The target is a sugar phosphate isomerase/epimerase from Lactobacillaceae.

Target sequence: MNRKNIVLNTLLLKDEFEKGRSQSQLVNDLINQLSVSNIEIRREFNADTFSELVAIRKIHLEQNTEFFYSVPDNLLLNQHINPKLFQYVGESQFMGVKHLKMTLGDWHNSMFKELSYLSKILPANIELNIENDQTRANSDIELLNDFFETANQNNINIGFVNDIGNWIFTDQDVYTCSTSLSRYTRFVHLKNYKKIQDSVNTTPFYDGEINWEKIIKLFSNDLPIALEYPSSMENILNDINAFKTSKV

Starting minibinder sequence: NKEEFIKKYFKLTEMLAELFDKAGMEKIKDDADAYKKILTDILNGNASDEEIEKRIEELEKRIKEKMEELK

Co-folded model of the target and the binder:
Amino acid sequence: MNRKNIVLNTLLLKDEFEKGRSQSQLVNDLINQLSVSNIEIRREFNADTFSELVAIRKIHLEQNTEFFYSVPDNLLLNQHINPKLFQYVGESQFMGVKHLKMTLGDWHNSMFKELSYLSKILPANIELNIENDQTRANSDIELLNDFFETANQNNINIGFVNDIGNWIFTDQDVYTCSTSLSRYTRFVHLKNYKKIQDSVNTTPFYDGEINWEKIIKLFSNDLPIALEYPSSMENILNDINAFKTSKV
Amino acid sequence: NKEEFIKKYFKLTEMLAELFDKAGMEKIKDDADAYKKILTDILNGNASDEEIEKRIEELEKRIKEKMEELK
């Protein structure tokens, strides 16, 4: 078993956050109890508090933690680069974030020159990536393919985050979509789902209708893979071990 | 003062976002360049907080002047 770039998203401890624990406390727990160095933090868990940005920065400096930053906002707004990208980049740099993740937004291929401005906004040490969310507007496969083909043809440095558990929410096939975007994919969010009557419920990667092993085999062993679903500290350790002992 | 430095840093990001929204990238590319240099020096620890704060204040002043020109 060769995959070694497991990333832990703080959503894994959503229940602790909802009970009043801060994201920086959750990050410390993940690092100290599970001996991990790759954490994905969520802006919605830190929004509007400078003390949390300082605390996350301190962890980065003291523990050499590699942070991925999930920002629930569109890169493209009203057919332009979202001006808030300057804020997200500033937050990223302050906290020691290396990987910044957003959703696509309002894309047309006529905007390719607008995308070239990303190099003026992003410092070289921050990688910006786009994720498929649970909306058709941000995750239609033809839209995403057009975006990444255009970006690639124009040497725009931007990659895809494949959330394998989100395709079902837009009635899109996970294997077809994952294969189609595989050459652009730099990061995977690993979760699963179960359909119960008319509801789609997010589940751990091993417990659902997605053949997650088949999907993960589309990607190189060096690709980062984040666990992103509600869980508990006890279950996270078991889930890490299950992933590491699998044949993917 | 550390809190005040952090507030100035994040206020700069908001001001640059506003200028970009109103004026577009071509008008602000030198300001974006200056911003990126500040970010790089923060990451690398190449300058004291006082030096970074002065550069933030200089860039803030440039942004305010450009915003006044747009009125």
């Amino acid at each position: 078993m060769n995959r070694k770039n497991i990333v832990l998203n703080t959503l894994l401890l959503k229940d602790e956050f909802e009970k009043g624990r801060s994201q920086s406390q959750l990050v410390n727990d993940l690092i100290n109890q599970l001996s991990v160095s790759n954490i994905e933090i969520r802006r919605e868990f830190n929004a509007d508090t400078f003390s949390e940005l300082v605390a996350i920065r301190k962890i980065h400096l003291e523990q050499n933690t590699e942070f991925f930053y999930s920002v629930p906002d569109n890169l493209l707004l009203n057919q332009h680069i979202n001006p808030k990208l300057f804020q997200y980049v500033g937050e990223s740099q302050f906290m020691g974030v290396k990987h910044l993740k957003m959703t696509l937004g309002d894309w047309h291929n006529s905007m390719f020159k607008e995308l070239s401005y990303l190099s003026k906004i992003l410092p070289a040490n921050i990688e910006l990536n786009i994720e498929n969310d649970q909306t058709r507007a941000n995750s239609d496969i033809e839209l995403l393919n057009d975006f990444f083909e255009t970006a690639n043809q124009n040497n725009i440095n931007i990659g895809f985050v494949n959330d394998i558990g989100n395709w079902i929410f837009t009635d899109q096939d996970v294997y077809t979509c994952s294969t189609s975007l595989s050459r652009y994919t730099r990061f995977v969010h690993l979760k699963n789902y179960k359909k119960i009557q008319d509801s789609v419920n997010t589940t751990p990667f091993y417990d659902g209708e997605i053949n997650w092993e088949k999907i993960i085999k589309l990607f190189s062993n060096d690709l980062p893979i984040a666990l992103e679903y509600p869980s508990s500290m006890e279950n996270i350790l078991n889930d890490i071990n299950a992933f590491k002992t699998s044949k993917v | 003062n550390k809190e005040e430095f952090i507030k100035k840093y994040f206020k700069l990001t908001e001001m640059l976002a506003e200028l970009f929204d109103k004026a577009g990238m071509e008008k602000i590319k030198d300001d974006a360049d200056a911003y990126k240099k500040i970010l790089t020096d923060i990451l690398n620890g190449n300058a004291s907080d006082e030096e970074i704060e002065k550069r933030i204040e200089e860039l803030e002043k440039r942004i305010k002047e450009k915003m006044e020109e747009l009125k």

All structures and outcomes here are computed predictions, and none has been tested by experiment.

Q: What does E3L, in the binder's first helix, do to the starting design?

A: Predicted affinity falls sharply. Glu3 has no persistent contact with the target, whereas leucine rests against target Phe50, and binder Thr13 gains target Phe86. These added contacts do not explain the loss.

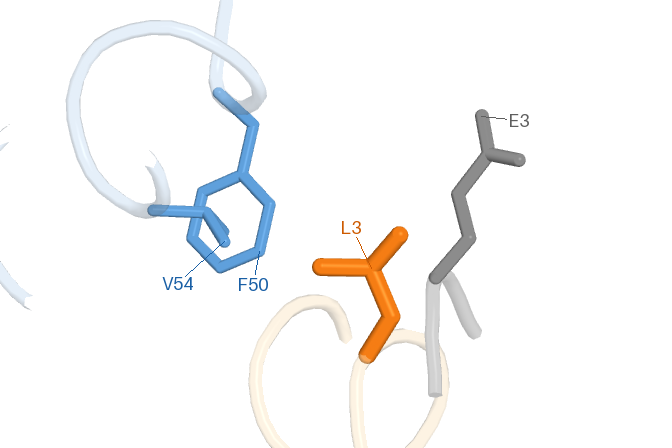
E3L beside target Phe50 and Val54, with the old side chain gray, the new one orange and target residues blue. Dashes in these pictures mark polar contacts in a single prediction; the description keeps to bonds found in a majority of the models.

Q: How does F10M, also in the first helix, fare?

A: The modelled interface deteriorates severely. Binder Phe10 lies against target Phe50, Leu53, Glu91 and Phe94; with methionine, the binder cannot be placed reliably. A flexible chain probably fills this largely hydrophobic patch less well than a broad, rigid ring.

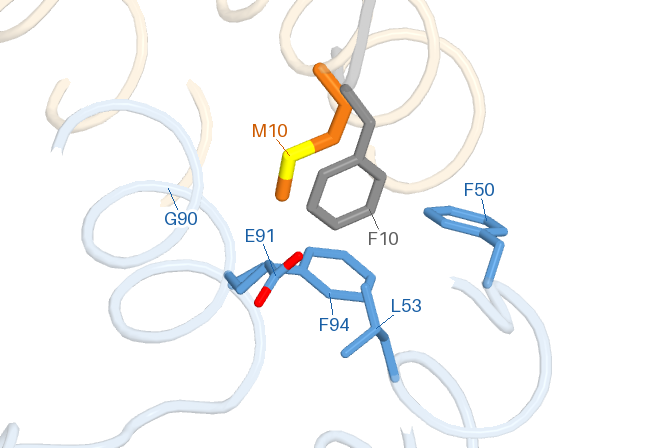
F10M with target Phe50, Leu53, Glu91 and Phe94.

Q: What if F10V is paired with L39R in the second helix?

A: The pair is predicted to be strongly deleterious, and no dependable binding arrangement emerges. Valine is much smaller than the Phe10 ring, while arginine adds charge where binder Leu39 meets target Gln93 and Pro123. Either could be responsible.

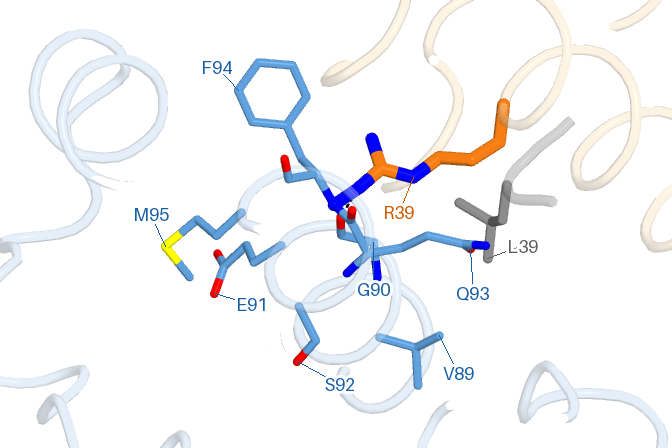
L39R with target residues Val89 to Met95.

Q: What follows from Y9M and M25V, one in each helix?

A: Predicted affinity falls steeply. Binder Tyr9 touches target Phe94 and hydrogen-bonds to the Gly90 backbone, but methionine holds neither contact. Binder Met25 spans target Tyr117, Lys120 and Ile121, whereas the shorter valine reaches only Tyr117. Both losses may matter.

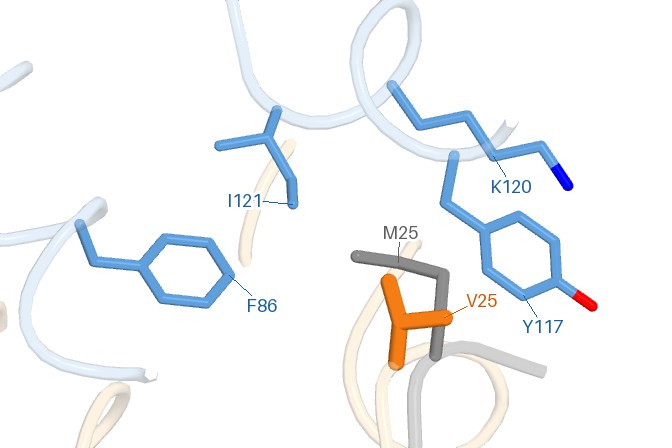
M25V with target Tyr117, Lys120 and Ile121.

Q: How does the second helix respond to K36L?

A: The modelled interface deteriorates markedly. Binder Lys36 donates a hydrogen bond to the backbone of target Ser119. Leucine leans on target Ile121 instead, but its side chain has no donor, and the new packing appears to be poor compensation.

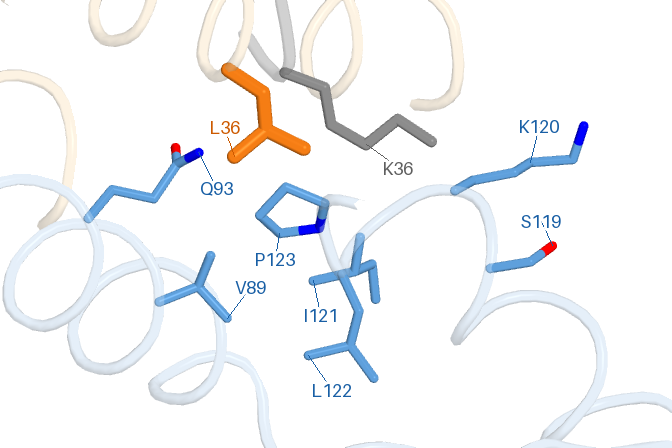
K36L near target Ser119, Lys120 and Ile121.

Q: What is the effect of K29E, in the same helix?

A: Predicted affinity rises, and this variant becomes the parent sequence. Binder Lys29 has no lasting target contact, while glutamate just brushes target Lys120. Replacing a positive charge with a negative one near that lysine plausibly helps, although no salt bridge appears. Binder Thr13 also gains target Phe86, and Phe10 loses target Phe94.

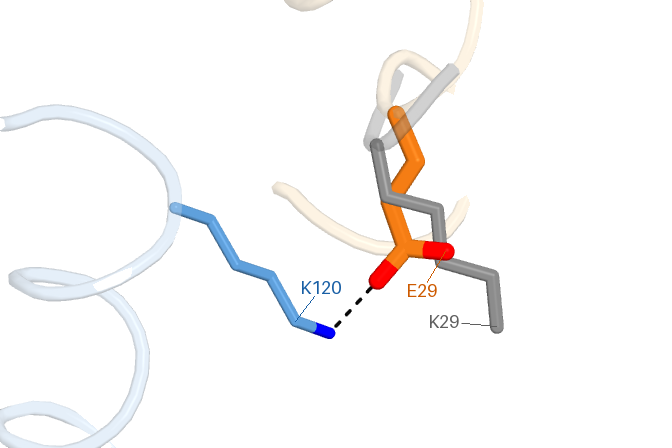
K29E beside target Lys120.

Q: How do E3L and F10L perform together?

A: They are predicted to be deleterious. Binder position 3 now touches target Phe50 as either glutamate or leucine. Leu10 keeps only Phe50, giving up the ring's contacts with target Leu53, Gly90 and Glu91. That smaller footprint may contribute, but the two effects cannot be separated.

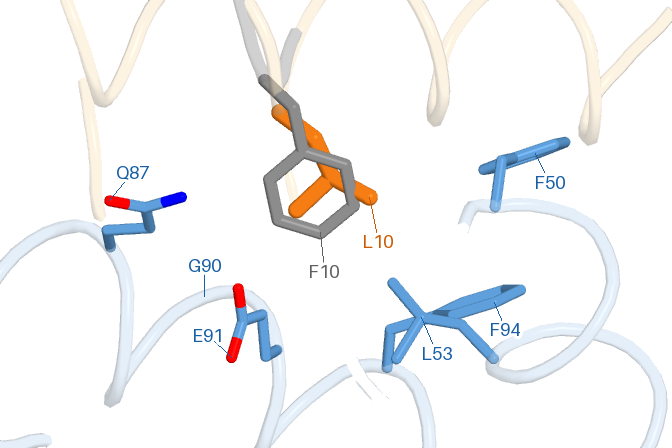
F10L with target Phe50, Leu53, Gly90 and Glu91.

Q: What happens with D21N in the first helix and L39F in the second?

A: The modelled interface deteriorates greatly. Binder Asn21 touches target Pro83 just as aspartate does, though without the charge. Binder Phe39 keeps target Gln93 and exchanges Gly90 for Phe94. The lost charge or the bulkier ring could be at fault; the contacts do not settle it.

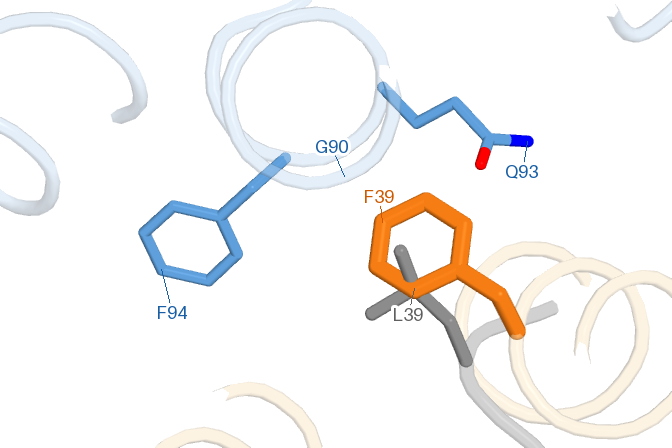
L39F with target Gly90, Gln93 and Phe94.

Q: What comes of combining A17E, in the first helix, with M25Q?

A: Predicted affinity falls a long way. Binder Glu17 retains alanine's contact with target Pro83 and adds a salt bridge to Lys84. Binder Gln25 keeps target Tyr117, gains Ile81 and hydrogen-bonds to Glu114, but leaves Lys120 and Ile121. The new polar bonds may not repay the cost of stripping water from these side chains and losing methionine's packing.

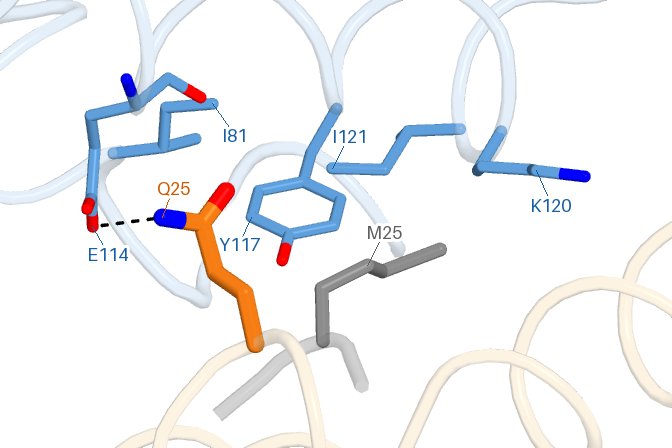
M25Q with target Ile81, Glu114, Tyr117, Lys120 and Ile121.

Q: What does E3L do alone, now that the parent sequence carries K29E?

A: It is predicted to be highly deleterious. Glutamate and leucine both touch target Phe50, so the contacts offer no explanation. Glutamate's charge may suit this position near the start of the helix.

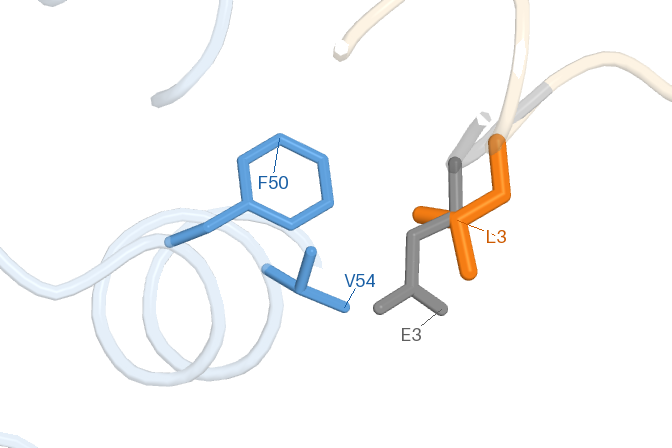
E3L beside target Phe50 and Val54.

Q: How does F10I compare with the parent sequence?

A: The modelled interface deteriorates badly. Isoleucine only grazes target Phe50, Leu53 and Glu91, against which the ring sits firmly. Binder Thr13 also loses target Phe86, and Leu39 loses target Gly90. Hydrophobicity alone seems insufficient without phenylalanine's size and flat shape.

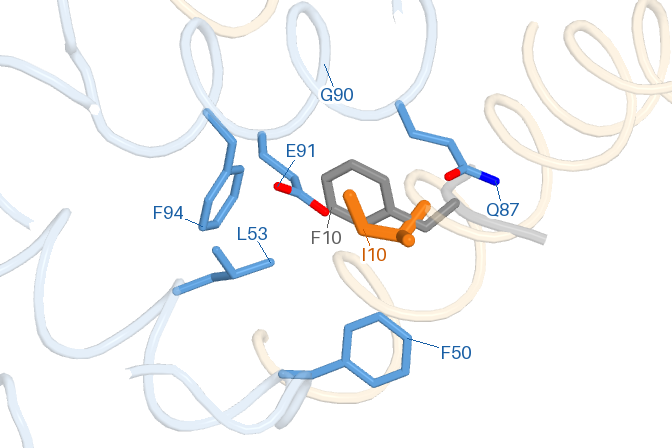
F10I with target Phe50, Leu53 and Glu91.

Q: What results from F20W, in the first helix, together with M25V?

A: Predicted affinity falls heavily. Binder Trp20 preserves phenylalanine's contacts with target Ile81, Pro83 and Phe86 and adds Ile121. Binder Val25 again loses target Lys120 and Ile121, and binder Tyr35 loses its hydrogen bond to the Phe86 backbone. The earlier M25V variant shares these losses, which casts suspicion on valine without clearing tryptophan.

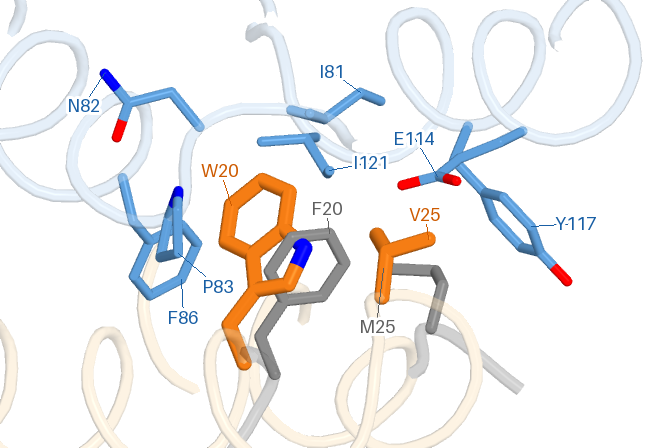
F20W and M25V with target Ile81, Pro83, Phe86, Tyr117 and Ile121.

Q: What do D30E and L39I do in the second helix?

A: The modelled interface improves, and both substitutions enter the parent sequence. Binder position 30 makes no regular target contact either way, although glutamate generally favors helices more than aspartate. Binder Ile39 keeps target Gln93 and trades Gly90 for Phe94, while binder Phe10 regains Phe94 and Leu43 reaches target Arg57. Phe39 makes the same trade in a poorer variant, so that trade alone cannot explain the gain, and neither substitution can claim sole credit.

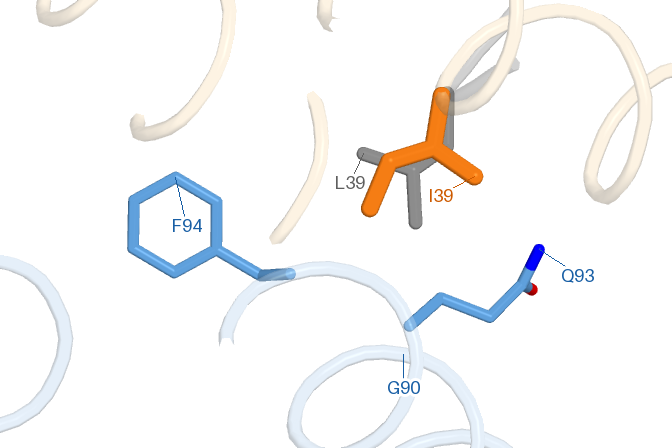
L39I with target Gly90, Gln93 and Phe94.

Q: How does F10M fare alongside I28Y in the second helix?

A: The combination is predicted to be severely deleterious, leaving the binder's placement uncertain. In the parent sequence, Phe10 covers the patch around target Phe50, and Ile28 meets target Phe86. F10M alone has the same effect on the starting design, so this says little about tyrosine.

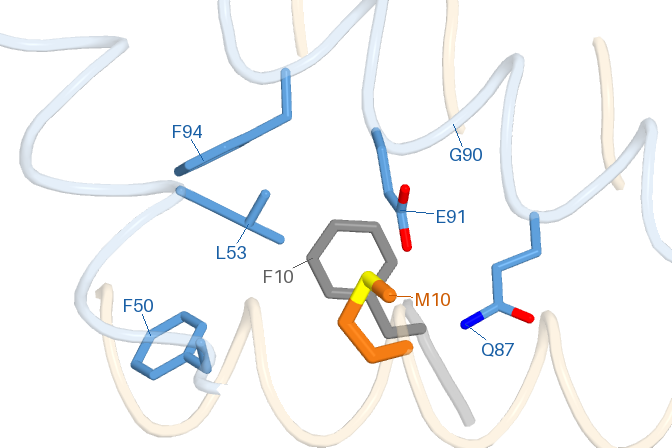
F10M with target Phe50, Leu53, Gly90, Glu91 and Phe94.

Q: What is the outcome of K36R?

A: Predicted affinity falls. Both side chains hydrogen-bond to the backbone of target Lys120 and touch Pro123. Elsewhere, binder Ile39 gains target Gly90 and Leu43 loses target Arg57. The local contacts reveal no cause, though arginine's broader tip may fit less comfortably.

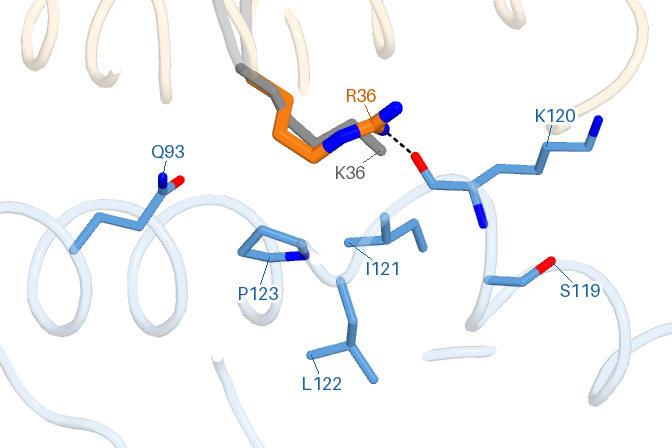
K36R with target Lys120 and Pro123.

Q: What does T40K, further along the second helix, change?

A: It is predicted to be neutral, and the parent sequence keeps threonine. Both residues only skim target Gln93, suggesting a peripheral position with room for a longer, charged side chain.

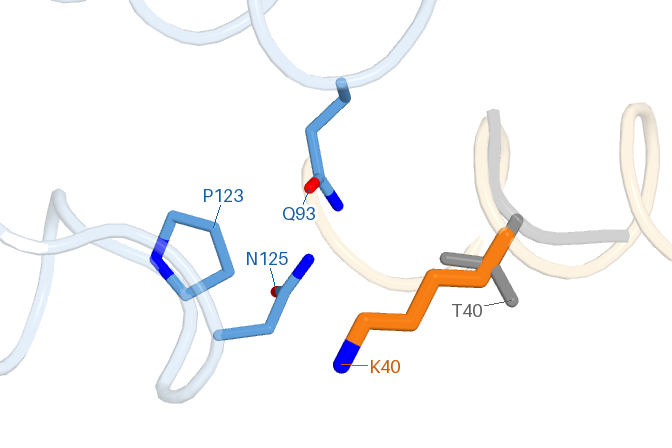
T40K near target Gln93, Pro123 and Asn125.

Q: How does K2I, at the start of the first helix, fare?

A: The modelled interface improves, and the substitution is carried forward. Binder Lys2 has no consistent target contact, while isoleucine lightly touches target Phe94, a suitable nonpolar neighbor. Binder Glu26 gains a salt bridge to target Lys113, but binder Lys36, Ile39 and Leu43 lose target Pro123, Phe94 and Arg57, respectively. The benefit may therefore involve a small shift of the whole binder.

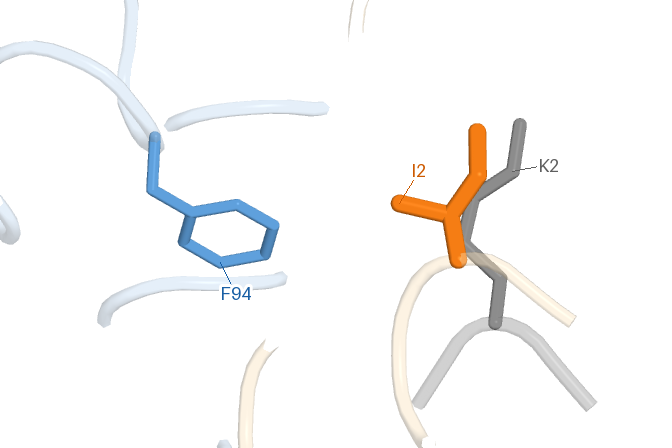
K2I beside target Phe94.

Q: What happens with E3W?

A: Predicted affinity falls drastically. Binder Glu3 now lies against target Phe50 and Val54; tryptophan keeps Val54 but exchanges Phe50 for Phe94. The salt bridge from binder Glu26 to target Lys113 also disappears. As with leucine, losing glutamate's charge may matter more than gaining hydrophobic surface.

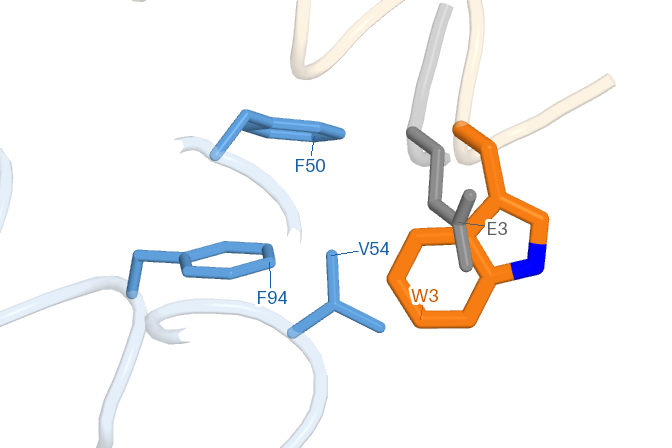
E3W with target Phe50, Val54 and Phe94.

The best design carries K2I, K29E, D30E and L39I. Its interface is modelled with confidence and is predicted to be far better than the starting one.

Final sequence: NIEEFIKKYFKLTEMLAELFDKAGMEKIEEDADAYKKIITDILNGNASDEEIEKRIEELEKRIKEKMEELK

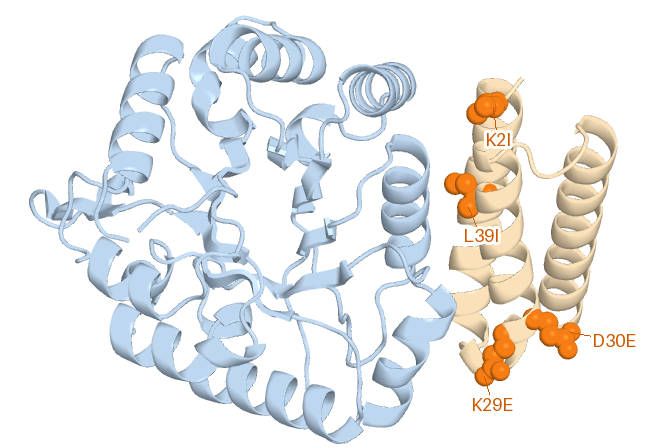
The final complex, with the target pale blue, the binder pale orange and the substituted side chains as orange spheres.

For this target, the predictions favor a binder that covers two largely hydrophobic patches. At target Phe50 and Leu53, they favor phenylalanine at binder position 10, supported by Ile6. Around target Pro83, Phe86, Tyr117 and Ile121, the best design keeps binder Leu16, Ala17, Phe20, Ile28, Tyr35 and a long, nonpolar Met25, although none of these is tested alone.

At the edges, the predictions favor binder Glu3, Lys36 to hydrogen-bond to the target backbone, an acidic residue at 29 near target Lys120, and isoleucine at 2 near target Phe94. Binder Glu26 pairs with target Lys113 and Tyr117. Ile39 and Glu30 are favored as a pair, and position 40 accepts threonine or lysine.

The predictions argue against aliphatic replacements for Phe10, leucine or tryptophan at 3, leucine or arginine at 36 and, less certainly, short or polar residues at 25. An extra contact or salt bridge does not by itself raise predicted affinity.